# Nanobody mutations against a Micrococcaceae methyltransferase

A helix-borne tryptophan was the bulkiest residue in this site, which also presented small hydrophobic side chains and several positive charges. The target was a Micrococcaceae protein containing a methylated-DNA-[protein]-cysteine S-methyltransferase DNA binding domain.

Target sequence: MNEAGVQEPIEYGQAVHQLARLIPAGAVLSYGDVAELLGSGGPRQVGKAMALAPGGTPWWRVLRANGSIADPLMPVALEHWNEEKLALPEKKVDMNKFRWNPTPAAWDEIDILRSSLGNPKMSEMDDEL

Starting nanobody (VHH): QVQLQESGGGLVQAGGSLRLSCAASGGFLPGMYMAWFRQAPGKAREFAAGIVVLTGYTDYEDSVKGRFTISRDNAKNTMYLQMNSLKPEDTAVYYCAALALYFDDISHAADDYDYWGKGTQVTVSS

Computed backbone of the complex, before any changes:
């Protein structure tokens, strides 16, 4: 981000990865939540980007809307979910209970990502008064 | 963006061996399912072998089981197909392909794959 608040353009996948890294341990987003927070794309595009994520990216924190993940990834995801106290007996995450509620600082970072993609900031879109 | 590049194709006599490589730019671990497809002249692309990058779990089409071995080297972002006991019917263009698993489950249908290499020719002579 430059001094005028204008972010250099970045690729969609990079924005997905950067947003995923903001999600703290014990919180999750759906693929659709990520697209909504970034202001463009959809859950399938987010999923494809997550498959390209560098090592260290917390891919187990970005899930289907029902709290599941693709079956081949489930055994490793369960280990992480257990460590973060997210797992349910049905081998999924309760999205309503654990969906990430960003802090004000995190919202600022999300707005930077939105701007870098050419999307309006969330603060500007949610200001109806 | 993922770019896939195959190498190792060529001409080999029946009963021989070849090893194909697929290098992947950009690093697509761990959520990728990597696959080899092959296309004989006049036929559709058909799944031959696949591997879940995260776990190393492998799948093989029945006609290649016991003769082909898929593997990967995650440090080099490279997938391999070791082809032994080659037969003339293995003659085809071999394509490296990748499927993102996080949203989608494993598929062996070519139309479900988003990333493709340009292909490498394997010719098995009698």
């Amino acid at each position: 981000m430059n001094e005028a608040g204008v972010q250099e353009p970045i690729e969609y996948g990079q924005a997905v990865h950067q947003l995923a890294r903001l999600i703290p341990a014990g919180a999750v987003l759906s693929y659709g939540d990520v697209a909504e927070l970034l202001g463009s794309g959809g859950p399938r595009q987010v999923g494809k980007a997550m498959a390209l994520a560098p090592g260290g990216t917390p891919w187990w924190r970005v899930l289907r809307a029902n709290g599941s993940i693709a079956d081949p990834l489930m055994p490793v995801a369960l280990e992480h979910w257990n460590e973060e106290k997210l797992a349910l007996p049905e081998k999924k995450v309760d999205m309503n209970k654990f969906r990430w509620n960003p802090t004000p600082a995190a919202w600022d970072e999300i707005d930077i990502l939105r701007s870098s993609l050419g999307n309006p900031k969330m603060s500007e879109m949610d200001d109806e008064l | 963006q993922v770019q896939l590049q195959e190498s190792g194709g060529g001409l080999v006599q029946a009963g021989g061996s070849l090893r194909l490589s697929c290098a992947a730019s950009g690093g697509f671990l761990p959520g990728m399912y990597m696959a080899w497809f092959r296309q004989a002249p006049g036929k559709a692309r058909e799944f031959a072998a696949g591997i879940v990058v995260l776990t190393g779990y492998t799948d093989y089409e029945d006609s290649v089981k016991g003769r082909f071995t898929i593997s990967r080297d995650n440090a080099k972002n490279t997938m391999y197909l070791q082809m032994n006991s080659l037969k003339p019917e293995d003659t085809a263009v071999y394509y490296c392909a990748a499927l993102a698993l996080y949203f989608d489950d494993i598929s062996h249908a070519a139309d479900d794959y988003d990333y493709w290499g340009k292909g490498t020719q394997v010719t098995v002579s009698s």

All structures and outcomes here were computed, and none was measured in an assay. Residues are numbered sequentially along each chain, without an antibody numbering scheme. Each candidate was made from, and compared with, the best design at that point, called the parent.

## Leu29 to Tyr and Asp105 to Glu

This variant was predicted to bind more strongly. In CDR1, Leu29 had only grazed target Ala51 and Ala53, whereas Tyr lay against Leu52, Ala53 and Pro54. In CDR3, Glu105 kept Asp's salt bridge to target Arg64, its contact with Ala70 and its hydrogen bond to the Asp71 backbone. It also packed against Asp71, despite their like charges. Either mutation could have supplied the gain, and both were carried forward.

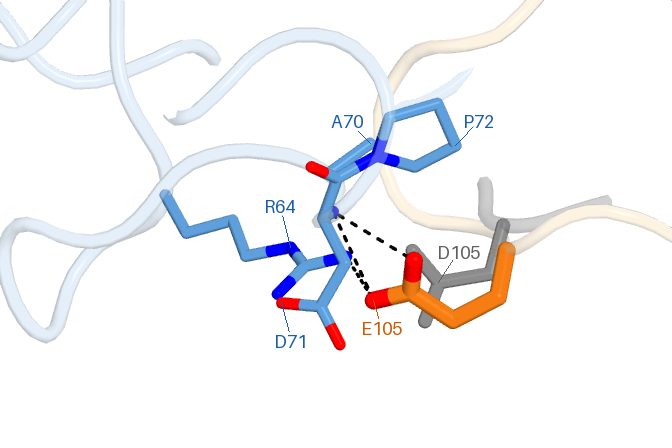
Asp105 to Glu beside target Arg64, Ala70, Asp71 and Pro72, with the old side chain gray, the new one orange and target residues blue. In every panel, a dashed line is a polar contact in that particular model; only those that persist from model to model count as bonds in the text.

## Ile106 to Phe

The computed verdict on Phe106 was strongly detrimental. Both Ile and Phe rested on target Pro72, so the contacts did not explain the drop. A rigid ring may have fitted this part of CDR3 less well than the smaller branched chain. Ile106 stayed.

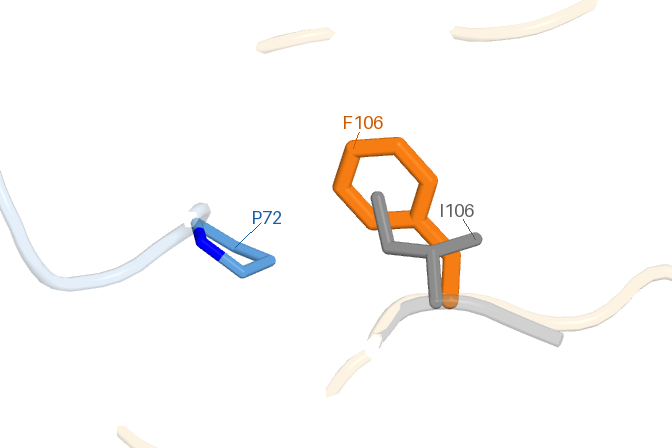
Ile106 to Phe, shown with target Pro72.

## Leu54 to Ile and Leu101 to Phe

With these mutations, predicted binding was reduced. Leu54 in CDR2 had touched target Trp59, Leu73 and Val76, and Ile missed Leu73. Phe101 in CDR3 kept Leu's contacts with target Pro72 and Leu73. Nearby, binder Pro30 replaced Tyr29 against target Ala53, while Glu105 lost Ala70 and its Arg64 salt bridge. The altered shapes may have shifted the loops, though neither mutation could be blamed individually. Both were dropped.

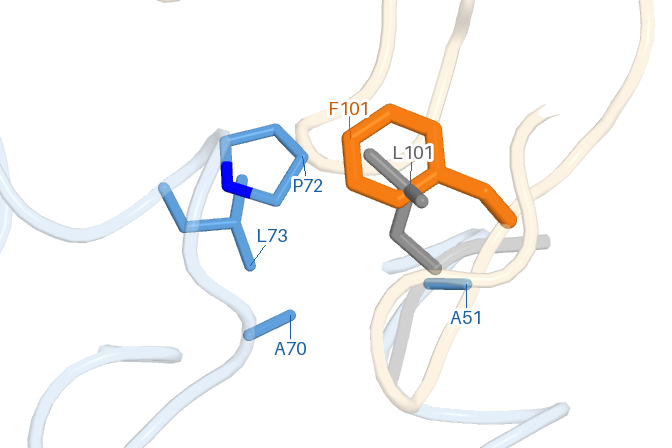
Leu101 to Phe among target Ala51, Ala70, Pro72 and Leu73.

## Phe103 to His

The His103 variant was expected to bind about as strongly as the parent. Like Phe, this CDR3 His packed against target Tyr31, Pro43 and Arg44 and hydrogen-bonded to Arg64 through its backbone. A smaller, more polar ring apparently served equally well. With no gain, Phe103 was retained.

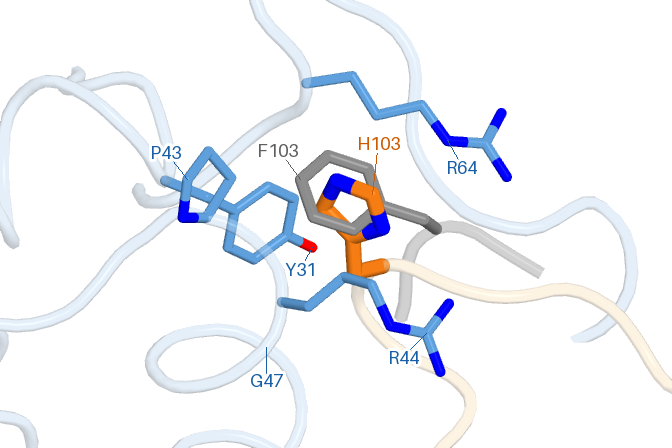
Phe103 to His with target Tyr31, Pro43, Arg44, Gly47 and Arg64.

## Ala100 to Met

Modelling judged Met100 detrimental. Ala100 in CDR3 had made only glancing contact with target Lys48 and Ala51. Met reached Ala51 and Leu52, but the salt bridge between binder Asp114 and target Lys48 disappeared. The added packing may not have repaid that loss, and Ala100 was kept.

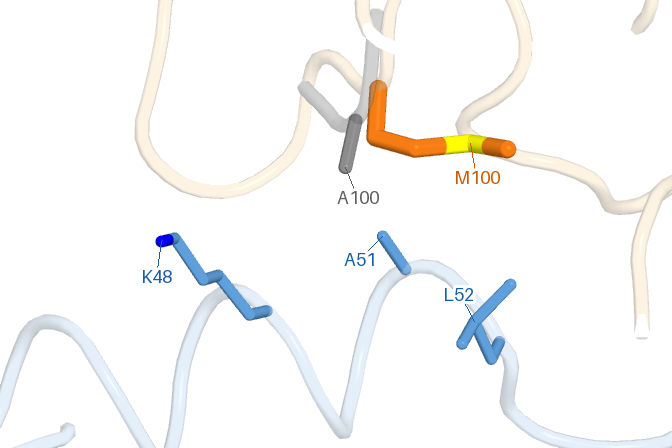
Ala100 to Met near target Lys48, Ala51 and Leu52.

## Gly31 to Leu

With Leu at binder position 31, modelled binding was enhanced. Lacking a side chain, this CDR1 Gly had hardly reached target Ala51 and Leu73. Leu packed against both and against Trp59, probably filling an empty hydrophobic space. Although binder Tyr29 lost touch with target Ala53, this candidate became the parent.

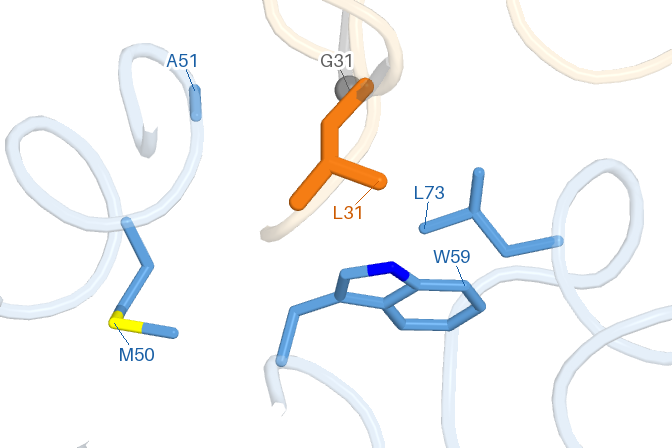
Gly31 to Leu with target Met50, Ala51, Trp59 and Leu73.

## Tyr102 to Arg

The Arg102 variant was predicted to bind far less strongly. In the parent, this CDR3 Tyr packed among target Tyr31, Gly47, Met50, Trp59 and Val62. It hydrogen-bonded to the backbones of Trp59 and Val62, and through its own backbone to Tyr31. Arg touched only Gly47 and Lys48, with its charge close to target Arg44. An emptied hydrophobic pocket and charge repulsion were plausible causes. Binder Tyr115 also replaced framework Val2 against target Leu52. Tyr102 remained.

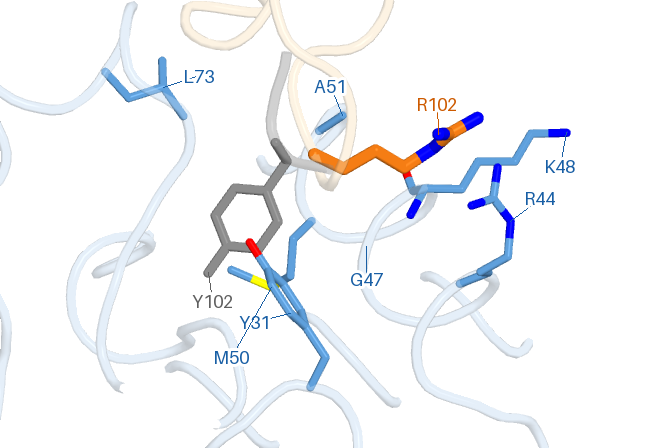
Tyr102 to Arg with target Tyr31, Arg44, Gly47, Lys48, Met50, Ala51 and Leu73.

## Leu31 to Trp

The computed effect of Trp31 was severely detrimental. Leu had fitted against target Ala51, Trp59 and Leu73, but the variant could not be placed reliably on the target, so its contacts were unknown. The double ring may have been too large for the space Leu filled. Leu31 stayed.

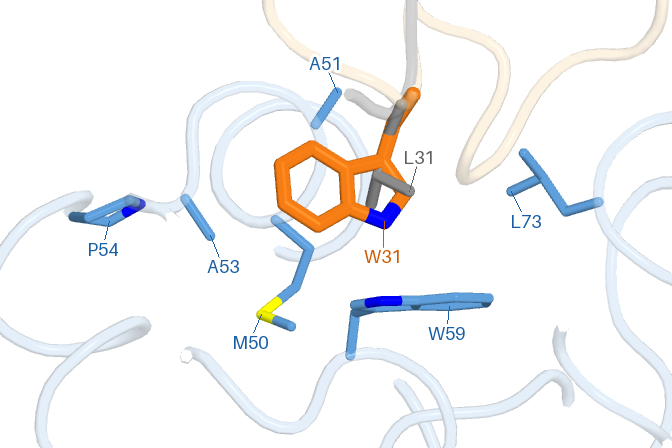
Leu31 to Trp with target Met50, Ala51, Pro54, Ala53, Trp59 and Leu73.

## Tyr102 to Met

With Met102, predicted binding was greatly enhanced. Met gave up Tyr's contact with target Val62 and its hydrogen bonds to the target backbone. It kept the bond from its own backbone to Tyr31 and the packing on Tyr31, Gly47, Met50 and Trp59, and it added Ala51, Ile69 and Leu73. A flexible, uncharged chain seemed to follow the pocket better than either a rigid ring or Arg. Binder Asp104 also gained a salt bridge to target Lys48, while Val2 left target Leu52. This candidate became the parent.

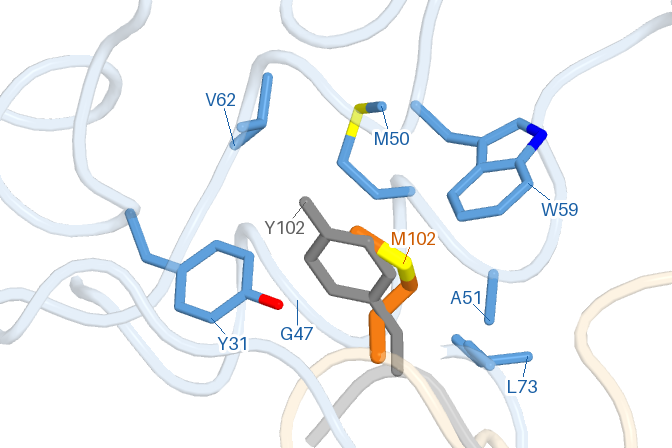
Tyr102 to Met with target Tyr31, Gly47, Met50, Ala51, Trp59, Val62 and Leu73.

## Tyr29 to Glu and Glu105 to Lys

This variant was expected to bind much less strongly. Neither new residue held a stable contact. Position 29 lost target Leu52, and position 105 lost Ala70, Asp71 and the Arg64 salt bridge. Binder Met102 also slipped off target Trp59 and Ile69. Glu was probably a poor partner for a leucine, and Lys for an arginine, but their effects were not separated. Both were discarded.

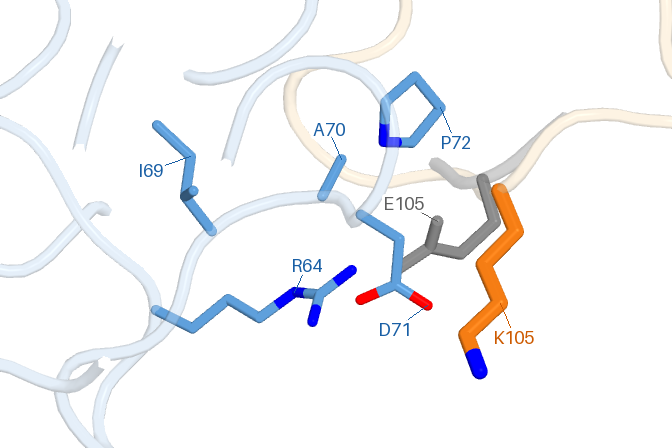
Glu105 to Lys with target Arg64, Ile69, Ala70, Asp71 and Pro72.

## Tyr29 to Leu

Modelling found the return to Leu29 essentially inconsequential. Both side chains lay against target Leu52, so a ring appeared unnecessary. This hinted that Glu105 had supplied the first candidate's gain, although the binder had changed since then. The parent kept Tyr29.

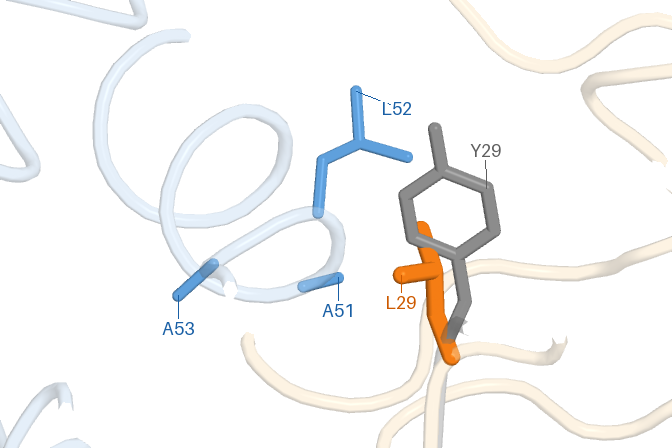
Tyr29 to Leu beside target Ala51, Leu52 and Ala53.

## Leu31 to Val and Leu101 to Glu

With this pair, predicted binding was sharply reduced. In the parent, Leu31 had covered target Ala51, Trp59 and Leu73, and Leu101 had covered Pro72 and Leu73. The variant gave no trustworthy bound structure. Val may have been too short, or Glu may have put a charge against a nonpolar surface, or both. The leucines were retained.

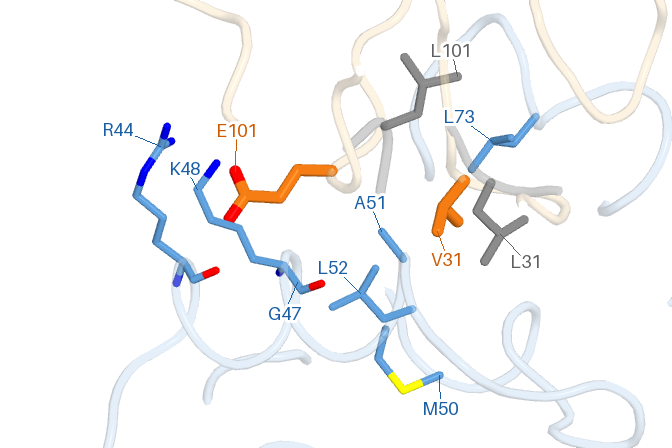
Leu31 to Val and Leu101 to Glu, laid onto the parent's pose, with target Arg44, Gly47, Lys48, Met50, Ala51, Leu52 and Leu73.

## Met102 to Val and Phe103 to Tyr

This variant was predicted to bind less strongly. Val102 still touched target Tyr31, Gly47 and Ala51, but lost Met50, Trp59, Ile69, Leu73 and the hydrogen bond to Tyr31. Tyr103 kept Phe's contacts with target Tyr31, Pro43 and Arg44, lost Gly47 and gained a hydrogen bond from its backbone to Arg64. Val's short reach was a likely cause, though it was not tested alone. Neither mutation was kept.

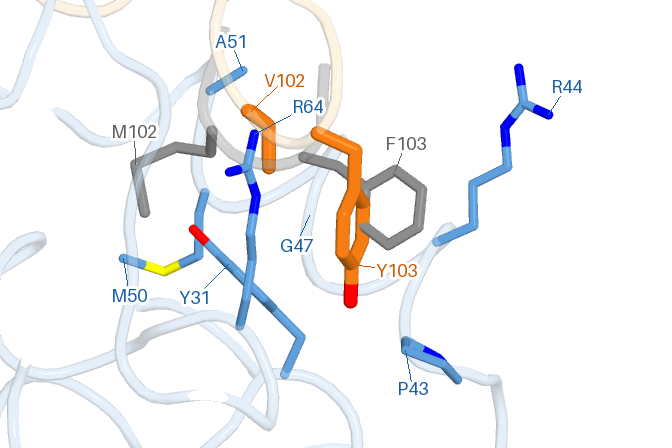
Met102 to Val and Phe103 to Tyr with target Tyr31, Pro43, Arg44, Gly47, Met50, Ala51 and Arg64.

## Tyr115 to Leu

The computed verdict on Leu115 was detrimental. This CDR3 Tyr had only brushed target Leu52, and Leu made no lasting contact. So small a change at the interface hardly explained the result; the ring may have helped support the loop. Tyr115 stayed.

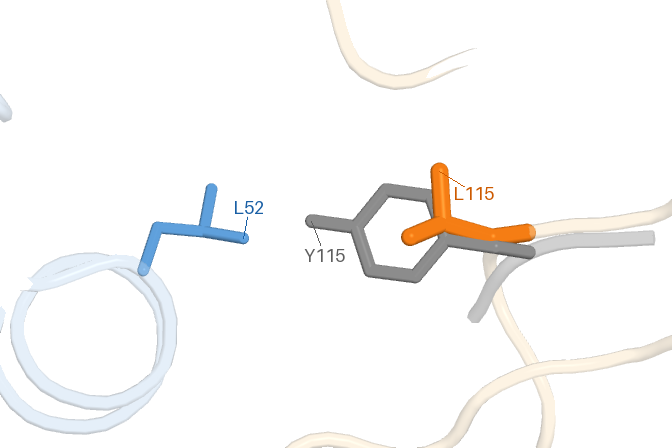
Tyr115 to Leu, shown with target Leu52.

## Asp114 to Tyr

With Tyr114, modelled binding was reduced. Asp114 in CDR3 had packed against target Lys48 and formed a salt bridge with it. Tyr kept the packing and hydrogen-bonded to target Arg44, but that bridge was gone, as was the one from binder Asp104 to Lys48. A neutral hydrogen bond apparently could not replace the charge pairing, and Asp114 was kept.

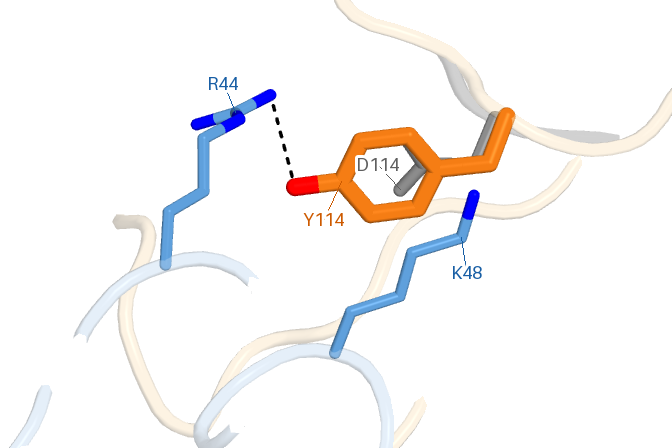
Asp114 to Tyr with target Arg44 and Lys48.

## The resulting design

The best design carried Leu29 to Tyr, Gly31 to Leu, Tyr102 to Met and Asp105 to Glu. It was predicted to bind far better than the starting nanobody, and its interface was modelled with confidence.

Final sequence: QVQLQESGGGLVQAGGSLRLSCAASGGFYPLMYMAWFRQAPGKAREFAAGIVVLTGYTDYEDSVKGRFTISRDNAKNTMYLQMNSLKPEDTAVYYCAALALMFDEISHAADDYDYWGKGTQVTVSS

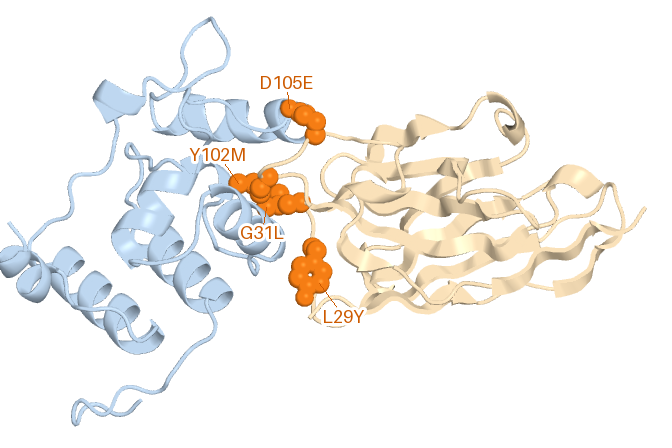
The final complex, with the target pale blue, the binder pale orange and the side chains that differ from the start as orange spheres.

## What the target wanted from a binder

The predictions favored flexible or medium-sized hydrophobic side chains around target Trp59 and Leu73. Met at binder position 102 reached widely into this pocket, and Leu at 31 covered the adjoining surface. Binder Leu54, Leu101, Val52 and Ile106 extended the cover toward target Val76 and Pro72. Binder Met32 and either Tyr or Leu at 29 lay against target Leu52, while Phe or His at 103 suited target Tyr31, Pro43 and Arg44.

Around that core, the predictions favored acids facing the target's positive charges: Asp104 for Arg44 and Lys48, Glu105 for Arg64, and Asp114 for Lys48.

They disfavored Arg at 102, extra bulk at 100 and 106, a residue as large as Trp at 31, and replacing Asp114 with Tyr or Tyr115 with Leu. Paired mutations also suggested, less certainly, avoiding Val at 31 or 102, Glu at 29 or 101, Lys at 105, and Ile54 combined with Phe101.